# Designing a minibinder for an Archaeoglobus DUF2383 protein

The target is a DUF2383 domain-containing protein from Archaeoglobus sp.

Target sequence: MPTLIISFIVEAEEKIAGCLESLAEVRGDAKDELKKIAEECRNDAKQLERIFKETVVELSLEPLEGFDVVSLRTEIEGLLNSKDKVTGLTEVLSKHEKLYTSFSKSISSISPETSMQLKKMLRKKEKHKKYLESLK

Starting binder sequence: MSRRERDDRRFLRFIYELLAAFEAEDEGYSEAEARAIARAVYDRGMSEADRRRLRRRFGGRNAERLRAIGMSERFIREIRRLLQ

Predicted starting complex, target first:
């Protein structure tokens, strides 16, 4: 059964953005930067949505080995709903980075352009994670 | 046909193939053959009766199975809109 990893990544980006927006309302010291990061996540989700719809046939390919969408979705939701949102977001971003890495590798021979776009987004996630770690 | 309409058609074709794969899994026959048949049926042109049948099948358990393989709720709503 195929795994719709791009669609899942879009969902995760939107959930991360929502959590960042909620954190910005209680961390006034970081409000502007957290809102900026959330906007970047929403823009990435829109770009991935366009990629998914434009290339669904080319990108609806091999199952990602060891990837369980139901378990991962539940785990991400739990982390984003935790009382310590900074730690929760950091852990979710670490999982999210692994998804980008795995998917960019799996599609590199099929769509090098999409693989490169995913790597650019991954670099943004690494920067976002470092920022969140500074807030701990 | 506009680019948006072409993209929407490809998207619905893909969804139709996935629903056929779910049925094949449930019935114990080849998913690859079921998808190929679904693709051929879709490519000949989906009648209004075909669209009504797809609307009736889309939802409930099939929507949950799409979610389980990674389909977002946003895309579930978009599929419903496209089938109107």
């Amino acid at each position: 059964m195929p795994t719709l990893i791009i669609s899942f990544i879009v969902e995760a980006e939107e959930k991360i953005a929502g959590c960042l927006e909620s954190l910005a309302e209680v961390r006034g010291d970081a409000k502007d930067e957290l809102k900026k990061i959330a906007e970047e996540c929403r823009n990435d989700a829109k770009q991935l949505e366009r990629i998914f719809k434009e290339t669904v046939v080319e990108l609806s390919l091999e199952p990602l080995e060891g990837f369980d969408v139901v378990s991962l979705r539940t785990e991400i939701e739990g982390l984003l709903n935790s009382k310590d949102k900074v730690t929760g977001l950091t852990e979710v971003l670490s999982k999210h980075e692994k998804l980008y890495t795995s998917f960019s590798k799996s599609i590199s021979s099929i769509s090098p352009e999409t693989s490169m776009q995913l790597k650019k987004m991954l670099r943004k996630k690494e920067k976002h994670k470092k920022y969140l770690e500074s807030l701990k | 046909m506009s680019r948006r309409e072409r993209d929407d058609r490809r998207f619905l074709r893909f969804i139709y193939e996935l629903l056929a794969a779910f049925e094949a899994e449930d019935e114990g026959y080849s998913e690859a053959e079921a998808r190929a048949i679904a693709r051929a049926v879709y490519d000949r042109g989906m009648s209004e009766a075909d669209r009504r049948r797809l609307r009736r099948r889309f939802g409930g358990r099939n929507a949950e199975r799409l979610r389980a393989i990674g389909m977002s709720e946003r895309f579930i709503r978009e599929i419903r809109r496209l089938l109107q």

All structures and outcomes here are computed predictions, untested by experiment.

## The binder's loop and nearby helices

Binder M71, in the loop between helices 4 and 5, rests against target L4. What does M71F do?

Result: The modelled interface deteriorates sharply, and the candidate cannot be placed reliably. A rigid ring may suit this spot less well than flexible methionine.

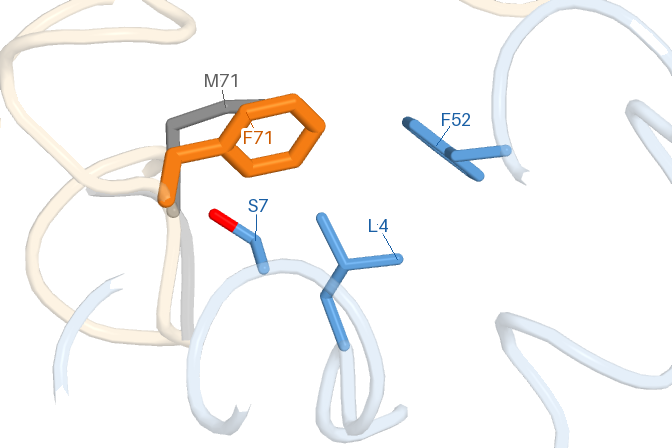
M71F beside target L4, S7 and F52, with the old side chain gray, the new one orange and target residues blue. The close-ups each come from a single predicted structure, whose polar contacts are dashed; the text goes by what most predictions agree on, which may be fewer bonds.

Binder F22 touches target M1, while R67 forms a salt bridge with target E11 and R74 with target E14 and E49. How do F22W, R67A and R74E fare together?

Result: Predicted affinity decreases greatly, with no dependable pose. Removing both arginines from acidic partners is a plausible cause, but no substitution is isolated.

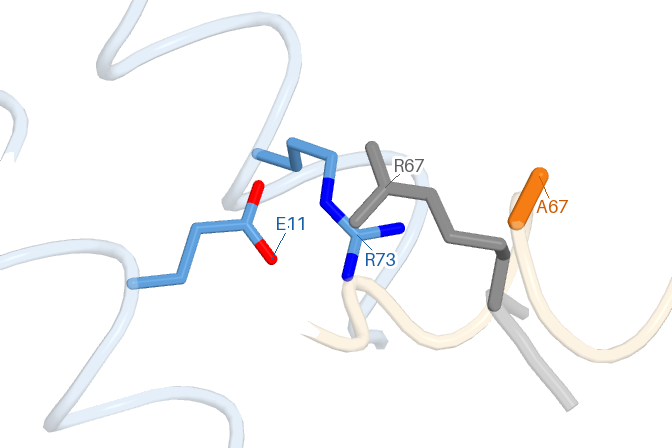
R67A near target E11 and R73, overlaid on the earlier design's pose.

Binder D7, on helix 1, lies near the like-charged target E54. What follows from D7Y?

Result: The modelled interface deteriorates badly, and placement becomes uncertain. Removing a repulsion is not enough here, perhaps because tyrosine is too bulky.

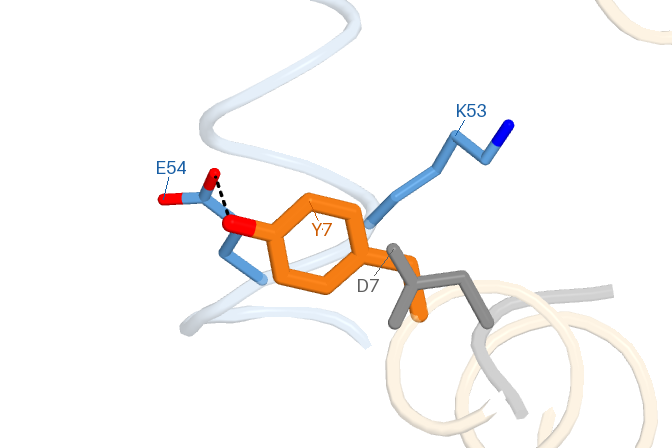
D7Y with target K53 and E54.

Binder G70 hydrogen-bonds through its backbone to target S7 and F8, between the salt-bridging R67 and R74. What happens with R67Y, G70F and R74Y?

Result: There is a large decrease in predicted affinity and no trustworthy pose. Lost charges or crowding at the glycine could each be responsible.

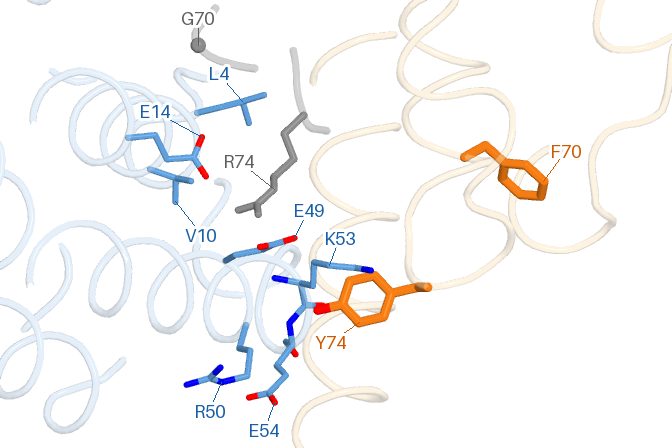
R74Y and G70F overlaid on the earlier design's pose, with target residues including L4, E14 and E49.

## Around the target's N terminus

Binder F22, on helix 1, leans on target M1. What is the effect of F22V alone?

Result: The modelled interface deteriorates severely, leaving the binding position unresolved. Valine is also nonpolar, but may lack the reach and shape to cover that methionine.

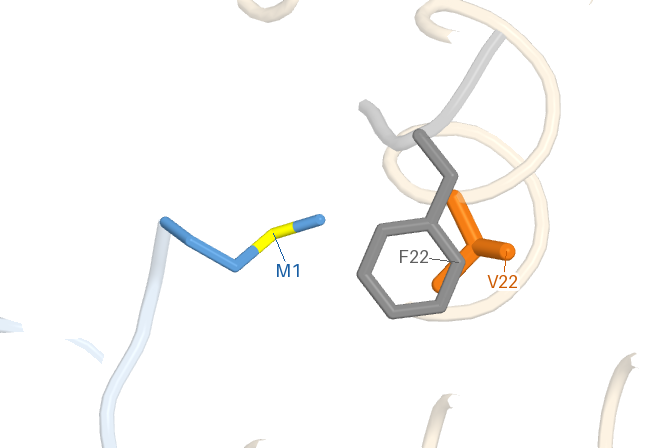
F22V with target M1.

Binder L19, also on helix 1, has no lasting contact with the target. How does L19T fare?

Result: Predicted affinity decreases, and the pose becomes unreliable. Contacts do not explain this; threonine, a poorer helix former, might unsettle the binder's own fold.

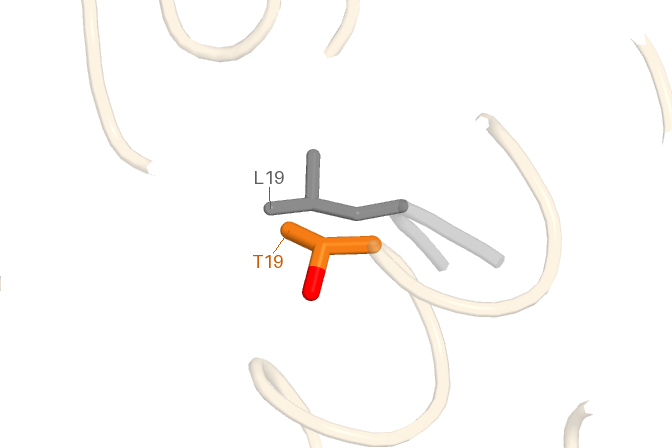
L19T, with no target residue near enough to draw.

Binder I69, on helix 4, touches target L4 and shares a backbone hydrogen bond with it. What does I69L change?

Result: Predicted affinity is essentially unchanged, so the starting design remains the current lead. Leucine keeps both interactions and also reaches target M1, suggesting that either nonpolar shape serves.

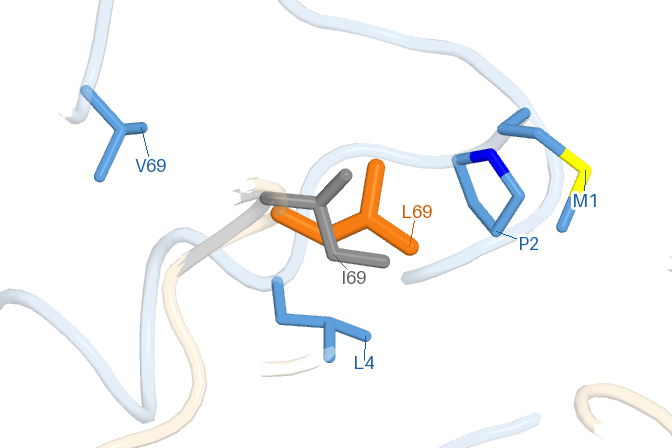
I69L among target M1, P2, L4 and V69.

## Helices 1 and 2 and the loop

Binder D7 sits near target E54, E17 has no stable contact, and E31 on helix 2 grazes target M1. What comes of D7I, E17Q and E31Q?

Result: The modelled interface improves, and this candidate becomes the current lead. I7 lies against target K53 and E54, Q17 brushes target L61, and Q31 hydrogen-bonds to the backbone of target M1. Binder Y42 also meets target V57. Trading repulsion for compact nonpolar contact at position 7 may help, but the credit cannot be divided among the substitutions.

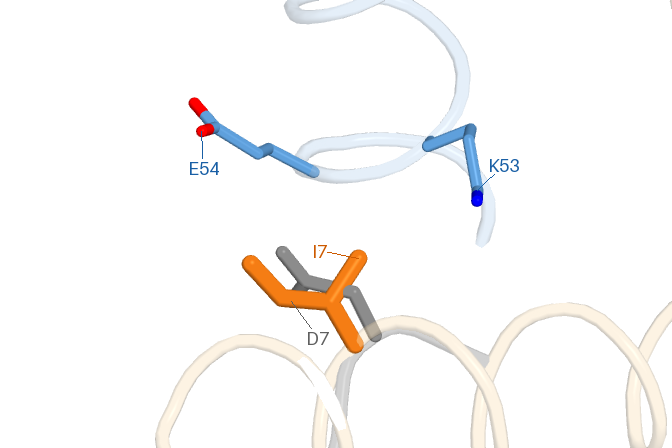
D7I with target K53 and E54.

Binder G70 bonds to target S7 and F8, R74 pairs with target E14 and E49, and L82 skims target K53. How do G70M, R74M and L82A perform?

Result: Predicted affinity decreases steeply, and no reliable arrangement emerges. A side chain at position 70 might obstruct the backbone bonds, and methionine cannot form salt bridges, though neither explanation is tested separately.

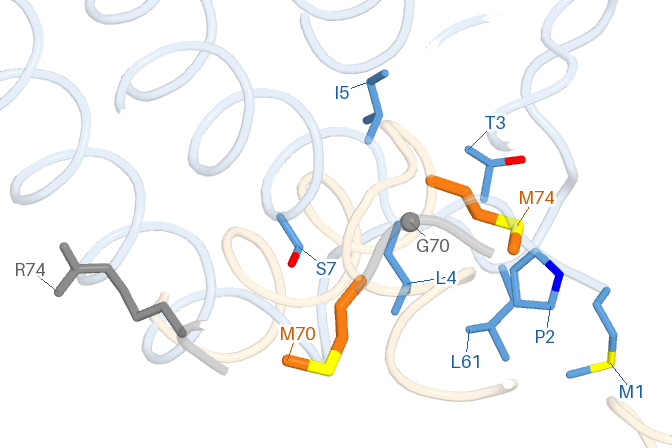
G70M and R74M overlaid on the earlier design's pose, with target residues including L4, I5 and S7.

Binder Q31 hydrogen-bonds to the backbone of target M1. What does Q31Y do?

Result: The modelled interface holds about level, and Q31 stays. Tyrosine rests on target M1, and binder R74 settles closer to target E14. The new packing may offset the lost hydrogen bond.

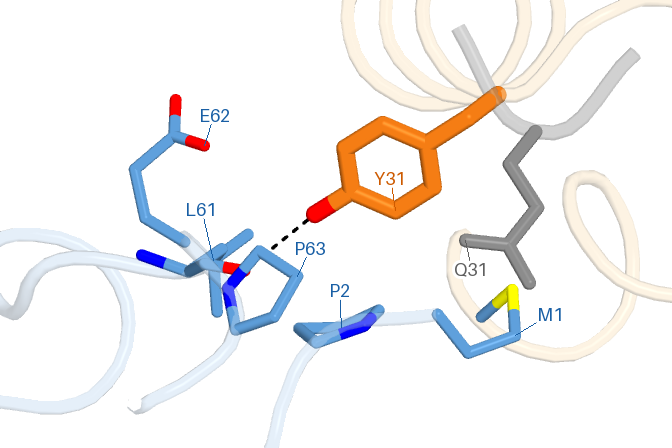
Q31Y near target M1, P2, L61, E62 and P63.

## Helix 5

Binder F75 nestles among target S7, V10, E49, F52 and K53. What happens with F75A?

Result: Predicted affinity decreases. Alanine only grazes target S7 and F52, and the bond from binder G70 to target S7 disappears, despite added packing by binder I69 and R74. A methyl group probably leaves the site underfilled.

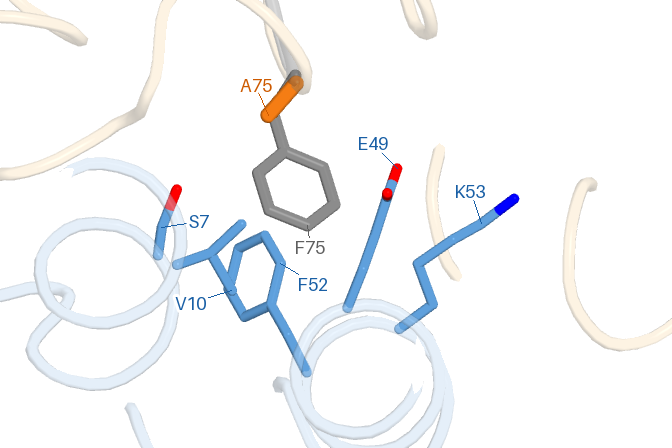
F75A with target S7, V10, E49, F52 and K53.

With binder F75 in that same site, what happens with F75M?

Result: The modelled interface improves, making this the current lead. Methionine contacts target E49, F52 and K53, while binder R74 now lies along target E14 and E49. The gain comes even though binder E78 nears the like-charged target E49 and binder R10 leaves target V57. A long, flexible side chain may fill the space while letting its neighbour settle.

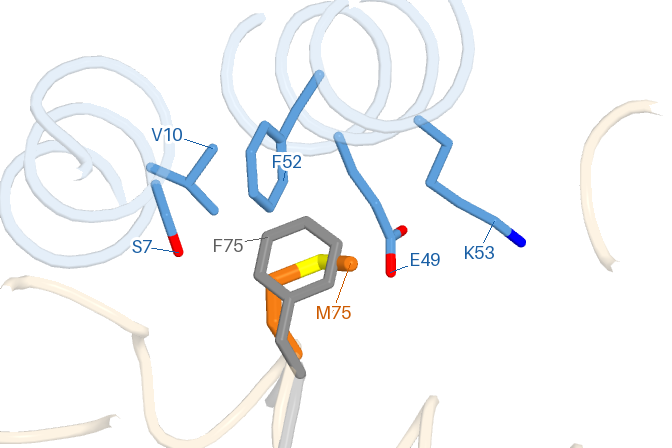
F75M with target S7, V10, E49, F52 and K53.

Binder Q31 bonds to target M1, A68 lightly touches target V69 and V70, and R74 bridges target E14 and E49. What follows from Q31I, A68S and R74Q?

Result: A large decrease in predicted affinity follows. I31 makes only faint contact with target M1, S68 has no stable partner, and Q74 merely brushes target E49. The lost salt bridges are a likely contributor, though not an isolated one.

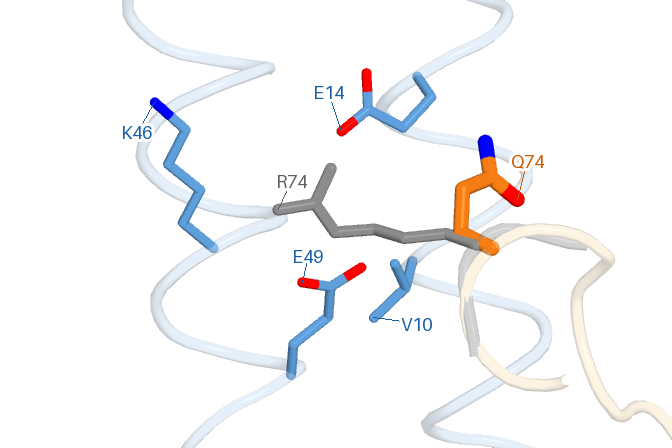
R74Q with target V10, E14, K46 and E49.

## Charged contacts

Binder Q17 touches target L61, R67 pairs with target E11, and E78 pairs with target K53. How do Q17E, R67Y and E78D fare?

Result: The modelled interface deteriorates markedly, and the binder shifts. E17 loses target L61, and Y67 lies against target R73 without the bridge to target E11. D78 keeps its salt bridge, but the one from binder D8 to target K53 breaks. Several weakened anchors may together account for the shift.

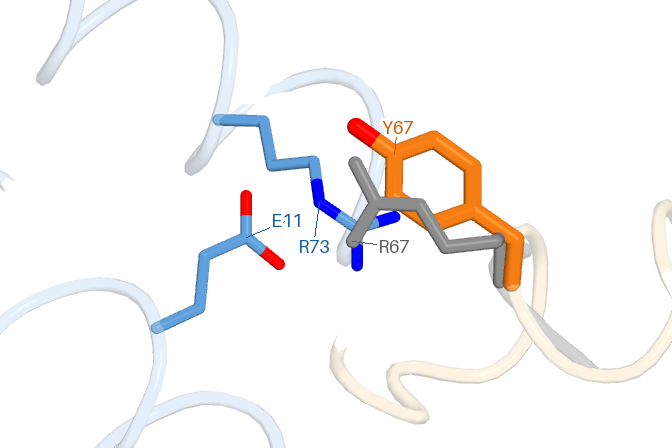
R67Y with target E11 and R73.

Binder R3, early in helix 1, forms a salt bridge with target E54. What is the effect of R3E?

Result: Predicted affinity decreases. E3 finds no lasting partner, and binder R74 loses its packing against target E14. Reversing the charge removes an attraction, which probably explains the decline.

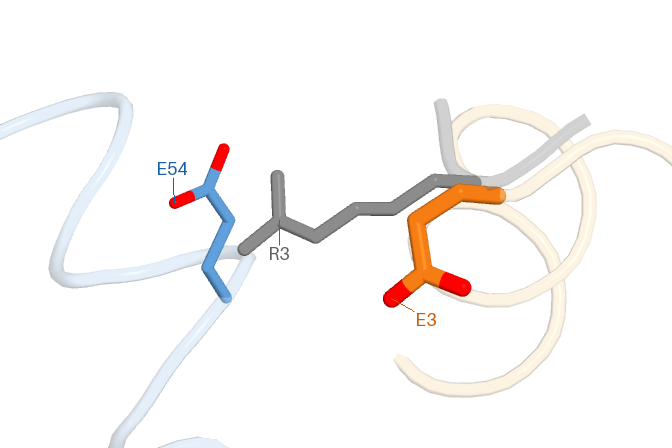
R3E with target E54.

## Nonpolar contacts and the loop

Binder F14, on helix 1, sits against target L4 and V56. What does F14Y do?

Result: The modelled interface improves, and the candidate takes over as the current lead. Tyrosine keeps those contacts and adds target V57 and L61, while binder L18 reaches target M1. No new hydrogen bond appears, so broader coverage of the nonpolar patch is the likelier reason.

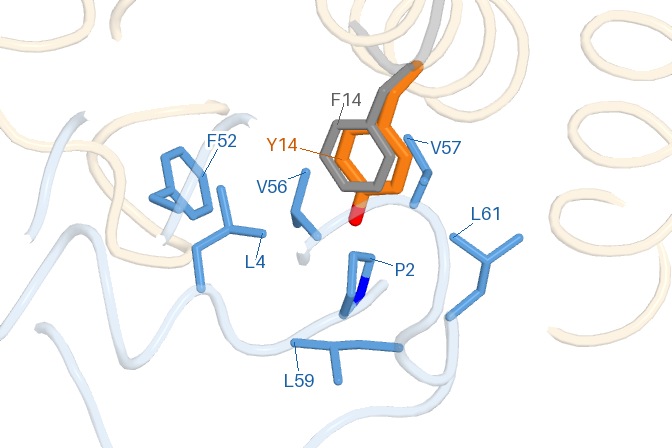
F14Y among target residues including L4, V56, V57 and L61.

Binder S72, in the loop, touches target E11 and bonds through its backbone to target S7. What comes of S72A?

Result: Predicted affinity decreases sharply, with no credible pose. Alanine could still make the backbone bond, so the contacts offer little explanation. The serine hydroxyl may help shape the loop or the start of helix 5.

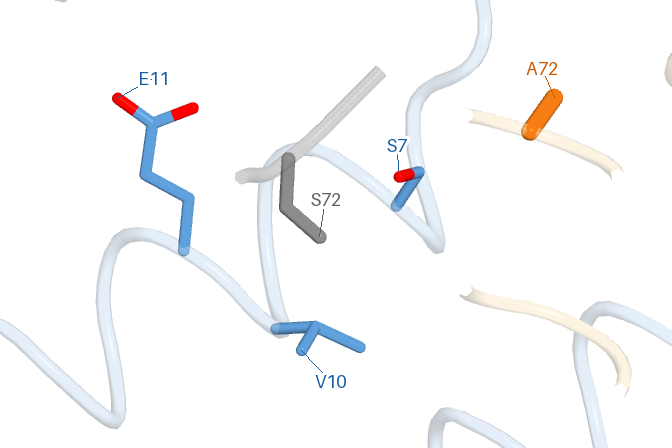
S72A near target S7, V10 and E11, overlaid on the earlier design's pose.

Binder F22 rests on target M1, Y42 grazes target V57, and A68 skims target V69, V70 and R73. What happens with F22L, Y42L and A68P?

Result: The modelled interface deteriorates greatly, and the binder's placement is unclear. Proline may distort helix 4, and both leucines give up aromatic surface, but their effects cannot be separated.

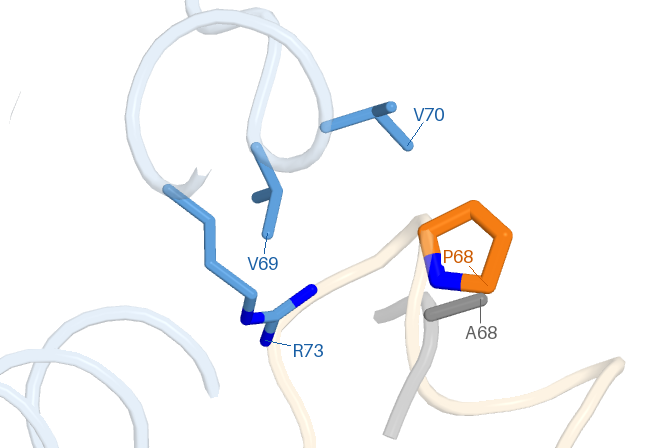
A68P with target V69, V70 and R73.

Binder E27 has no stable contact, M71 touches target L4 and F52, and R74 bridges target E14 and E49. How do E27R, M71F and R74E perform?

Result: Predicted affinity decreases by a wide margin. R27 remains unengaged and F71 keeps methionine's partners, but E74 faces the like-charged target E49. Binder F11 loses target F52, and binder L18 moves from target M1 and P2 to L61. The charge reversal is a suspect, although M71F also fared badly alone.

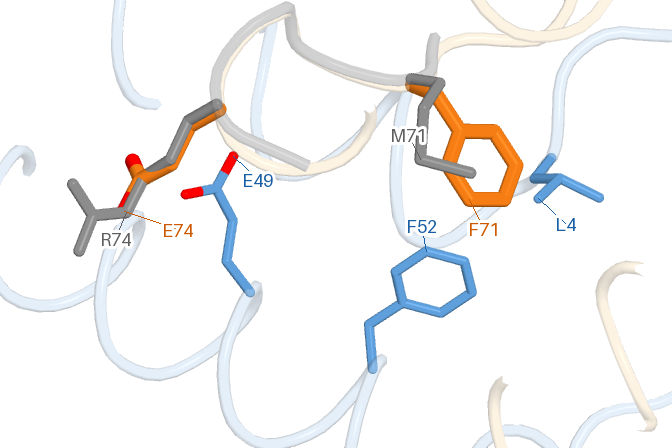
M71F and R74E with target L4, E49 and F52, the old binder overlaid on the new pose.

## What this target wants from a binder

The best design carries D7I, F14Y, E17Q, E31Q and F75M. Its modelled interface is confidently predicted and greatly improved over the start.

Final binder sequence: MSRRERIDRRFLRYIYQLLAAFEAEDEGYSQAEARAIARAVYDRGMSEADRRRLRRRFGGRNAERLRAIGMSERMIREIRRLLQ

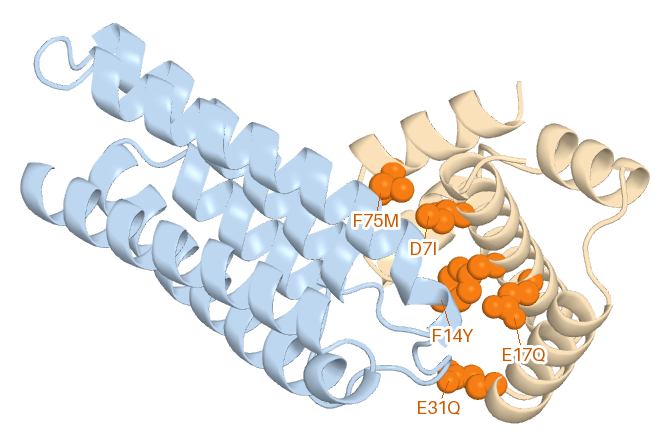
The final complex, with the target pale blue, the binder pale orange and side chains that differ from the start as orange spheres.

The predictions favor broad nonpolar coverage of target M1, P2, L4, F52, V56, V57 and L61, supplied largely by binder F11, Y14, L18 and F22. Tyrosine does better than phenylalanine at binder position 14, and position 69 accepts isoleucine or leucine. Methionine is preferred to phenylalanine at both 71 and 75. Isoleucine at 7 belongs to a favorable combination with glutamines at 17 and 31.

They also favor keeping binder G70 and S72, whose backbones bond to target S7 and, for G70, target F8. Around these, the model pairs opposite charges: binder R3 with target E54, R67 with target E11, R74 with target E14 and E49, and binder D8 and E78 with target K53. Every candidate replacing G70, R67 or R74 does much worse, though each also carries other substitutions.

In the binder, the predictions argue against an acid at 3, tyrosine at 7, valine at 22, phenylalanine at 71, and alanine at 72 or 75. They also favor leaving L19 in place, even though it makes no lasting contact with the target.